# Minibinder design against a Bacillus recombinase domain

The site on this target, a Bacillus resolvase/invertase-type recombinase catalytic domain-containing protein, poses a mixed chemical problem. Leucine and isoleucine side chains lie beside a strand with backbone groups available for hydrogen bonding, and charged residues border both. A binder has to cover the greasy surface without stranding polar groups away from water.

Target sequence: MIYGYVRKSSEIQKPMLLKNIEELNQAGAEKVYCEIASESSEEKQALNELIAGLKSGDEVYLLGFNHLSRNESEVKSILEEIKARGAETKVLTK

Starting minibinder, 91 residues: SKKEKIVKVIFSLIEEIAKKYLKQDYKFPVSGYESDAFLEEEAKILLKQGEEYIDTAFEIAEKRKGKSKELEKARKEFKERLKKEVEEILN

In silico complex, binder last:
Amino acid sequence: MIYGYVRKSSEIQKPMLLKNIEELNQAGAEKVYCEIASESSEEKQALNELIAGLKSGDEVYLLGFNHLSRNESEVKSILEEIKARGAETKVLTK
Amino acid sequence: SKKEKIVKVIFSLIEEIAKKYLKQDYKFPVSGYESDAFLEEEAKILLKQGEEYIDTAFEIAEKRKGKSKELEKARKEFKERLKKEVEEILN
Repeated sequence: MIYGYVRKSSEIQKPMLLKNIEELNQAGAEKVYCEIASESSEEKQALNELIAGLKSGDEVYLLGFNHLSRNESEVKSILEEIKARGAETKVLTK
Repeated sequence: SKKEKIVKVIFSLIEEIAKKYLKQDYKFPVSGYESDAFLEEEAKILLKQGEEYIDTAFEIAEKRKGKSKELEKARKEFKERLKKEVEEILN
């Protein structure tokens, strides 16, 4: 199955959430997980639900790695967990 | 917190619009808004941002279905609901 993931802050200066979901759907994502979290929040409820349901052969589409975390070490850890479940991650360009 | 309630109202309305007019059953969990510091100023900003989210959702619906009196009426009704619910949270 092809998943998408979007994380947005409520300090919303540009209302891109639905447009970002549409972009992921147009690229082939069948289900998009979303969450709204303050800048200081480390909560990743939707991301954790996505990862918990991954099966071998699944794909995860992102608009950028920064949606997984601001911390590059944590991004690498999350990508390794996705890969360990047999899934692949794709960052969409254009 | 009242700020978190406002953010939840905004995205609950977006969930409803997406279901009714975009045929999408999205969920937007909200977290991390634990303080009401500067609530009066931030509530005004959040209300404006929520109105922009509503406008964008209906712009997407109009691109898919064409403009209509139904969509125009619904857009106004959702903006009025947002304003009312924010005022209730602040009182």

All structures and binding outcomes here are computed predictions, not measurements. At the start, binder helices 1 and 2 lie against the target around P15, L17 and L18, while the binder's strand runs past target C34 and I36. Each mutant is made from the best design so far, called the working design, and its replacements are kept only if they improve on it.

1. When F11A and R64M are introduced into the working design, predicted binding is greatly weakened. Binder F11 normally rests on target L17 and I36, and binder R64 forms a salt bridge with target E22. The mutant cannot be placed reliably on the target. Losing either the ring or the charge could be responsible.

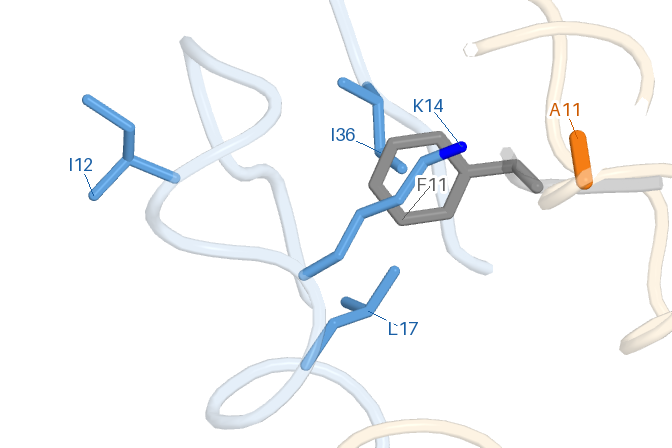
F11A near target L17 and I36, with the old side chain gray, the new one orange and target residues blue. Here and below, any dashes link polar atoms that lie close in one sampled model; a bond that most other predictions lack is treated as absent in the text.

2. K27H and P29S together are predicted to enhance affinity. Binder K27 only grazes target C34, whereas H27 pairs its backbone with target V32 and C34, lies against target Y33 and hydrogen bonds to target E49. Binder S29 keeps the backbone bond to target I36 and adds bonds to C34 and Q45. Serine supplies the backbone NH that proline lacks, which plausibly lets the strands pair further. Both replacements are kept.

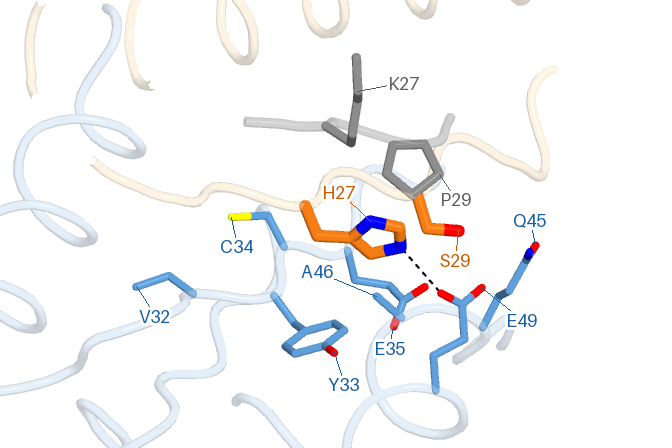
P29S and K27H beside target V32, Y33, C34, Q45 and E49.

3. The predicted effect of F28L and Y53F on binding is a large reduction. Binder F28 spans target I21, C34 and I36, but leucine reaches only C34. Binder F53 still covers target L17 and L18, exchanging P15 for I12. Poorer filling at position 28 is a likely cause, though the missing tyrosine hydroxyl may contribute.

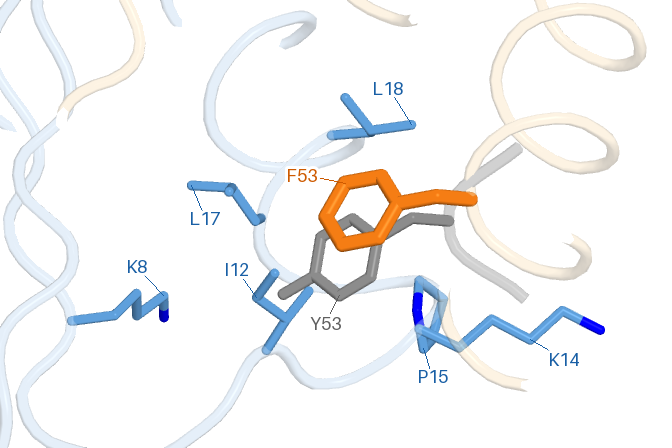
Y53F among target I12, P15, L17 and L18.

4. There is reason to expect that S29I and Y33L make binding neither stronger nor weaker. Binder I29 preserves the backbone pairing and trades a hydrogen bond to target Q45 for packing against Q45 and E49. Binder L33 stays on target A37 and S38 but leaves I36. The gains and losses may cancel, and neither replacement is kept.

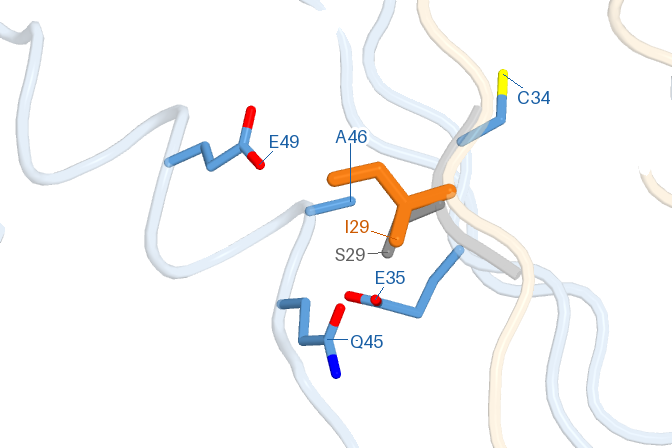
S29I beside target Q45, A46 and E49.

5. If the binder takes on D25A and Y26R, its engagement is expected to be severely impaired. Binder D25 makes a salt bridge with target K31 and a backbone bond with V32, while binder Y26 covers target I21. No dependable complex emerges, perhaps because the pair removes a favorable charge and puts a positive one near both a lysine and a hydrophobic surface.

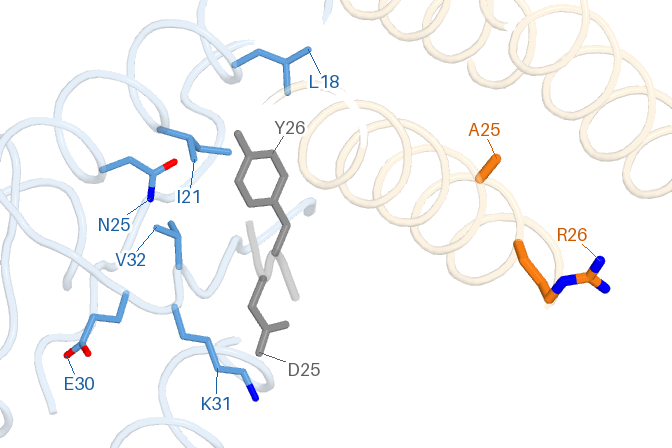
D25A and Y26R, laid onto the earlier design's pose, near target I21, K31 and V32.

6. In the presence of V7M and V30Y, modelled binding appears unaffected. Binder V7 only brushes target I36, and methionine finds no lasting partner. Binder Y30 rests on target I36 just as valine does, so the larger ring seems to add little. The working design stands.

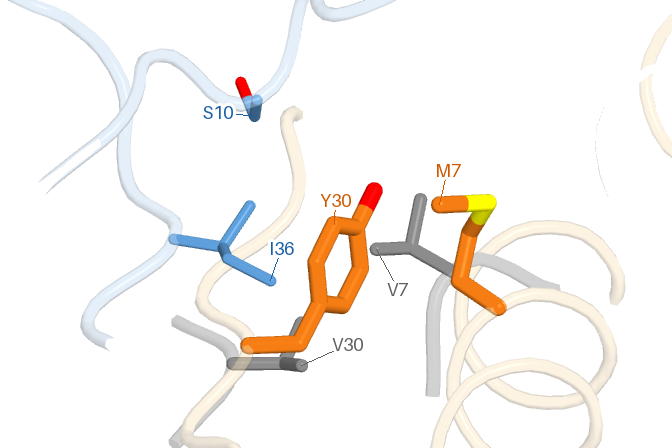
V30Y and V7M with target S10 and I36.

7. When V7S, F11Y, D25P and H27Y are introduced, predicted binding is weakened. Binder S7 remains peripheral, Y11 adds contact with target I12, and binder Y27 retains histidine's hydrogen bond partners while packing more widely. Binder P25 gives up the salt bridge to target K31, but neutral mutant 4 also loses that bridge, so the contacts offer no clear explanation.

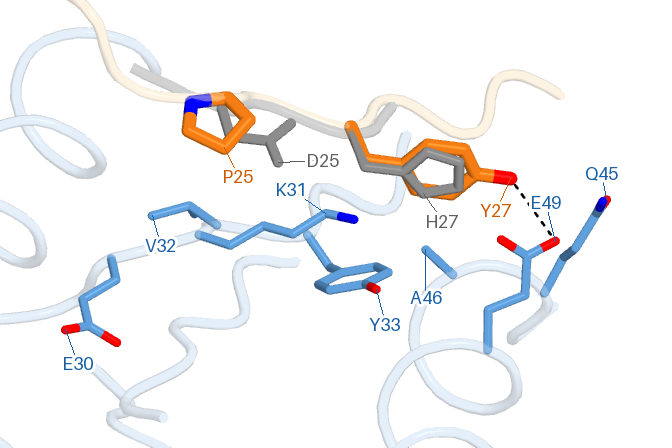
H27Y and D25P along target K31, V32, Y33 and E49.

8. The set V7L, D25Q, Y26F and S29F is computed to be affinity-reducing. Binder L7 is marginal, F26 stays on target I21, and binder F29 covers target Q45, A46 and E49. Binder Q25 lacks the charge to pair with target K31, and binder H27 loses its hydrogen bond to target E49, possibly because the new ring crowds it.

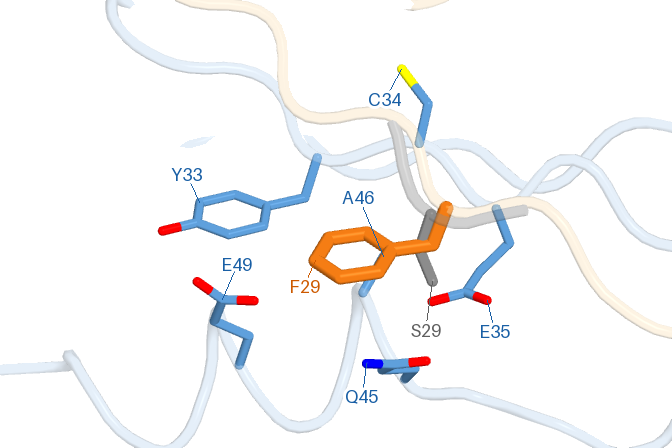
S29F next to target Q45, A46 and E49.

9. The effect of D25Y and Y53G, judged against the working design, is a large reduction in predicted binding. Binder Y25 keeps the backbone bond to target V32 but not the salt bridge to K31. Binder Y53 covers target P15, L17 and L18, whereas glycine scarcely reaches L18. Glycine probably uncovers that patch and may also loosen helix 2.

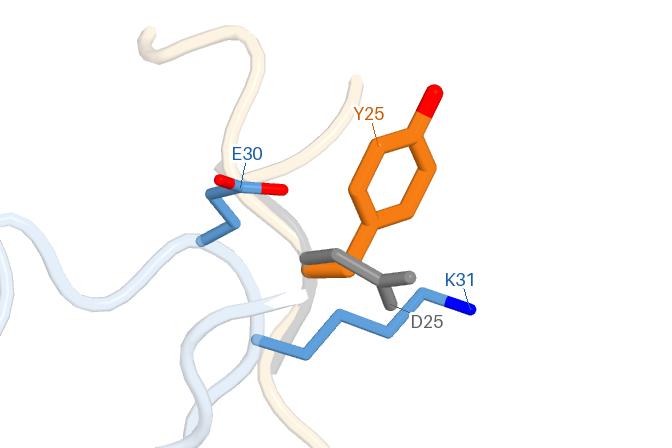
D25Y beside target E30 and K31.

10. H27F, F28D, G32A and R64K can be expected to make binding much weaker. The mutant has no trustworthy placement. Aspartate at binder position 28 would push a charge against target I21, C34 and I36, making it a strong suspect. The other replacements may disturb bonds to target E49, S38 and E22.

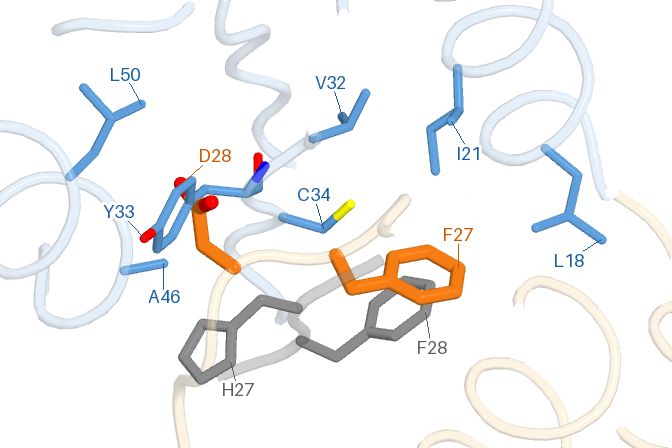
H27F and F28D, laid onto the earlier design's pose, near target I21, Y33 and C34.

11. If the binder takes on Y26F and Y33F, its engagement is predicted to suffer. Binder F33 keeps tyrosine's packing partners, and F26 spreads from target I21 onto V32 and C34. Meanwhile binder F28 leaves target I21, and binder D25 loses its salt bridge. The ring at position 26 may be settling at its neighbors' expense.

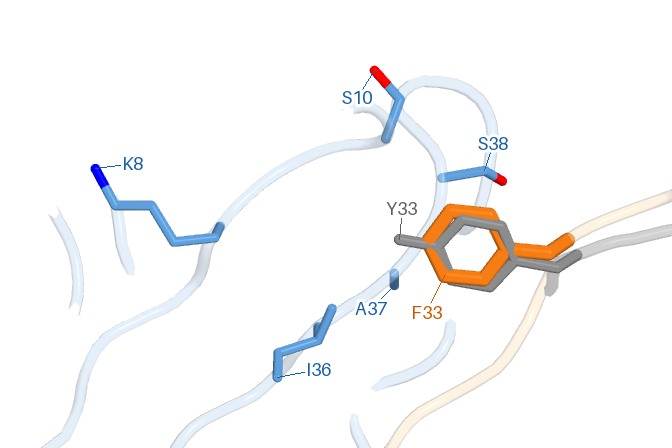
Y33F against target I36, A37 and S38.

12. With V7K and S31W present, computed binding appears diminished. Binder K7 gains a salt bridge to target E11. Binder W31 lies against target A37, E43 and Q45 but drops serine's backbone bond to S38. Neutral mutants also lose that bond, so the cost may lie in tryptophan's bulk or in the lysine.

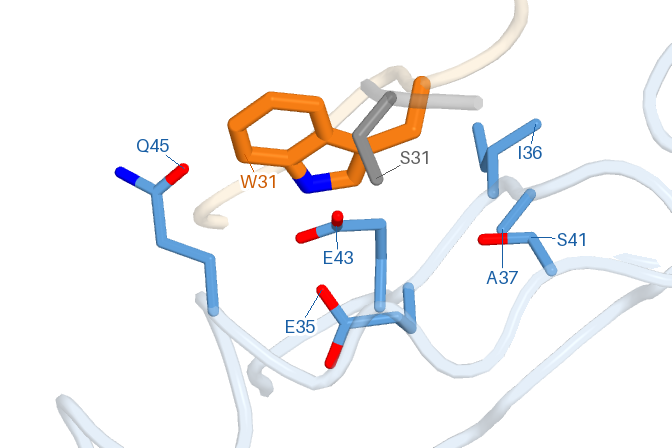
S31W near target I36, A37, E43 and Q45.

13. When E4L, V9A, T56V and E85K are introduced, predicted binding improves. Of these binder positions only 56 touches the target, resting on its P15 and L18 before and after. Valine exchanges a hydroxyl for a methyl, which should suit that nonpolar surface, although the other replacements may help indirectly. Binder S31 and Y33 also gain hydrogen bonds to target S41 and S38, respectively. All four replacements are kept.

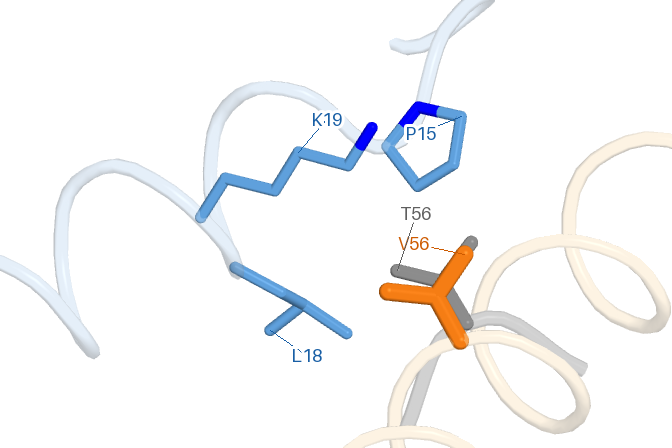
T56V beside target P15, L18 and K19.

14. L22I with F38N is predicted to be affinity-enhancing. Neither binder position has a persistent target contact, before or after. Elsewhere, binder V56 reaches target K19 and binder Y33 leaves target A37. These shifts do not explain the gain, which might arise within the binder's own fold. Both replacements join the working design.

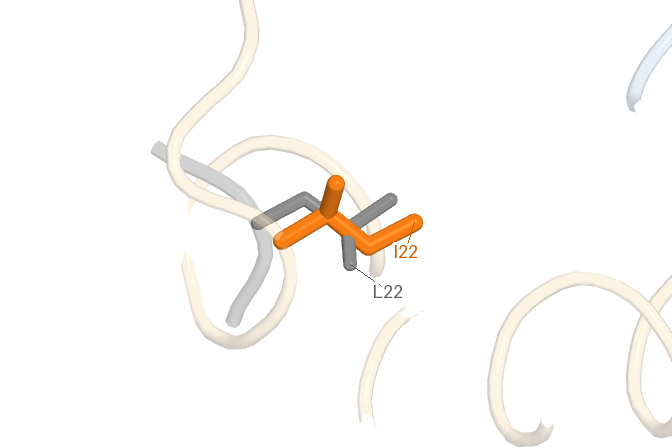
L22I, with no target residue near enough to draw.

15. The modelled effect of H27F and F28I is a reduction in binding. Binder F27 preserves the backbone pairing but cannot hydrogen bond to target E49. Binder I28 touches only target C34, leaving I21 and I36. This echoes leucine in mutant 3 and suggests that these aliphatic side chains lack the ring's reach.

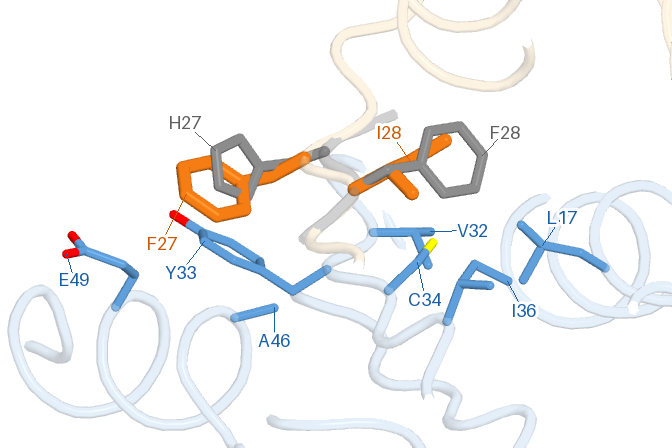
H27F and F28I along target Y33, C34, I36 and E49.

16. There is reason to expect that F11Y, S31D, Y33F and E52D make binding weaker. Binder Y11 and D52 retain the existing contacts, while F33 moves from target S38 to E11. Binder D31 loses hydrogen bonds to target S38 and S41 and sits close to target E43, where like charges probably repel.

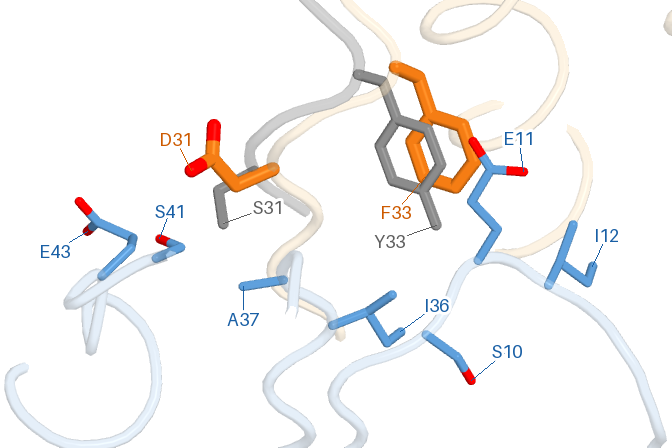
S31D and Y33F near target E11, I36, S41 and E43.

17. If the binder takes on D25Y and S29M, its engagement is predicted to fall sharply. Binder D25 and S29 pair with the target backbone at V32, C34 and I36, and the mutant finds no reliable binding position. That pairing survives Y25 in mutant 9 and large residues at position 29 in mutants 4 and 8, so the cause is unclear.

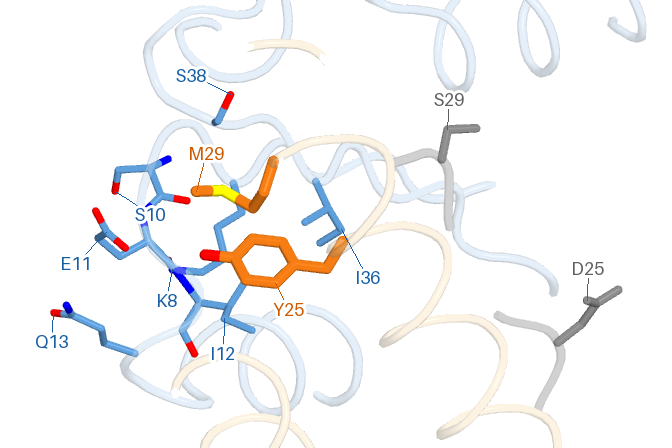
S29M and D25Y, laid onto the earlier design's pose, with target S10, I12, I36 and S38.

18. The combination of D25E, Q49L, I60M and R64E is computed to reduce affinity. Binder E25 and M60 keep the existing partners, and L49 gains packing on target I12 and Q13. Binder E64 loses the salt bridge to target E22, and hydrogen bonds to target S38 and S41 also disappear. Reversing the charge opposite a glutamate is a plausible contributor.

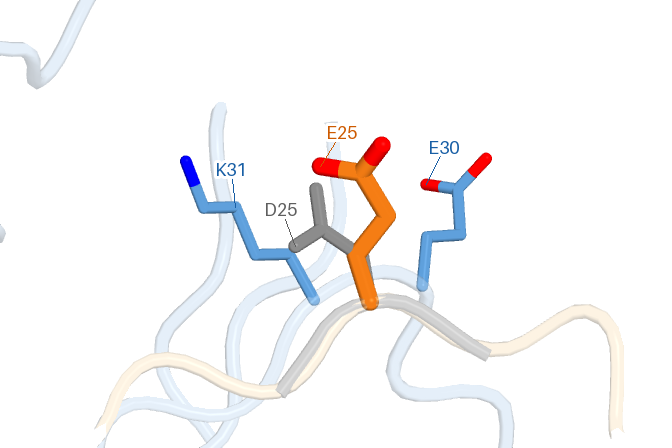
D25E beside target E30 and K31.

19. The effect of L4M, K19P, H27K and S29A is a large drop in predicted binding. The binder shifts on the target, and its positions 27 and 29 lose their pairing with target V32, C34 and I36. Binder positions 4 and 19 make no lasting target contact, but proline could distort helix 1, so the strand replacements may not be solely responsible.

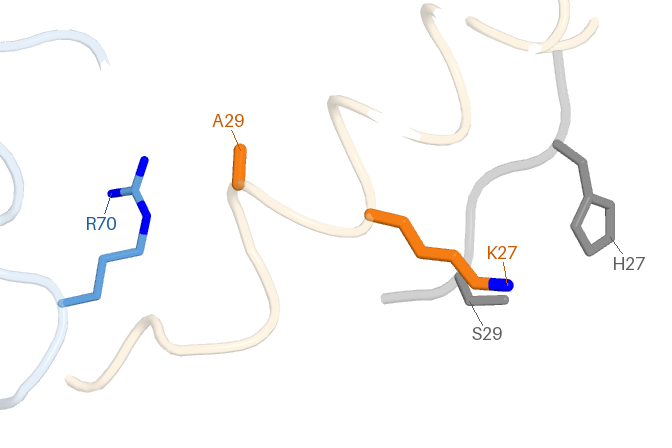
S29A and H27K, with the old binder laid onto the new pose and target R70 drawn.

The best design overall is mutant 14, which carries E4L, V9A, L22I, K27H, P29S, F38N, T56V and E85K. It is predicted to bind far better than the start, and its interface is modelled with confidence.

Final sequence: SKKLKIVKAIFSLIEEIAKKYIKQDYHFSVSGYESDANLEEEAKILLKQGEEYIDVAFEIAEKRKGKSKELEKARKEFKERLKKKVEEILN

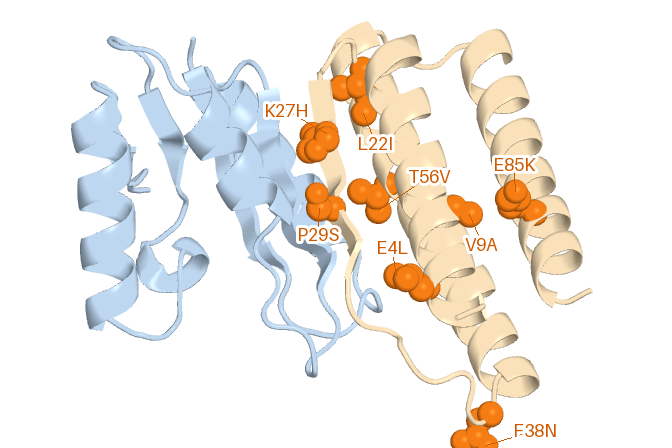
The final complex, with the target pale blue, the binder pale orange and side chains that differ from the start as orange spheres.

The predictions favor a binder whose residues 25 to 31 pair with the target backbone from V32 to S38. Because every mutant combines replacements, the preferences at single positions are inferences. Along the binder strand, they point to aspartate at 25 beside target K31, tyrosine at 26 on target I21, histidine at 27 bonding to target E49, and phenylalanine at 28 spanning target I21, C34 and I36. Binder position 29 appears to need a backbone NH, with serine favored and isoleucine tolerated, and a small, neutral serine suits position 31.

Beside the strand, the favored binder covers target P15, L17 and L18 using its aromatic F11 and Y53 and aliphatic I14, V56 and I60, and it sets R64 against target E22. The predictions argue against shrinking the rings at binder positions 11, 28 and 53, placing acids at 28, 31 or 64, and putting proline in the pairing strand or helix 1. Extra packing from larger side chains does not reliably improve predicted binding.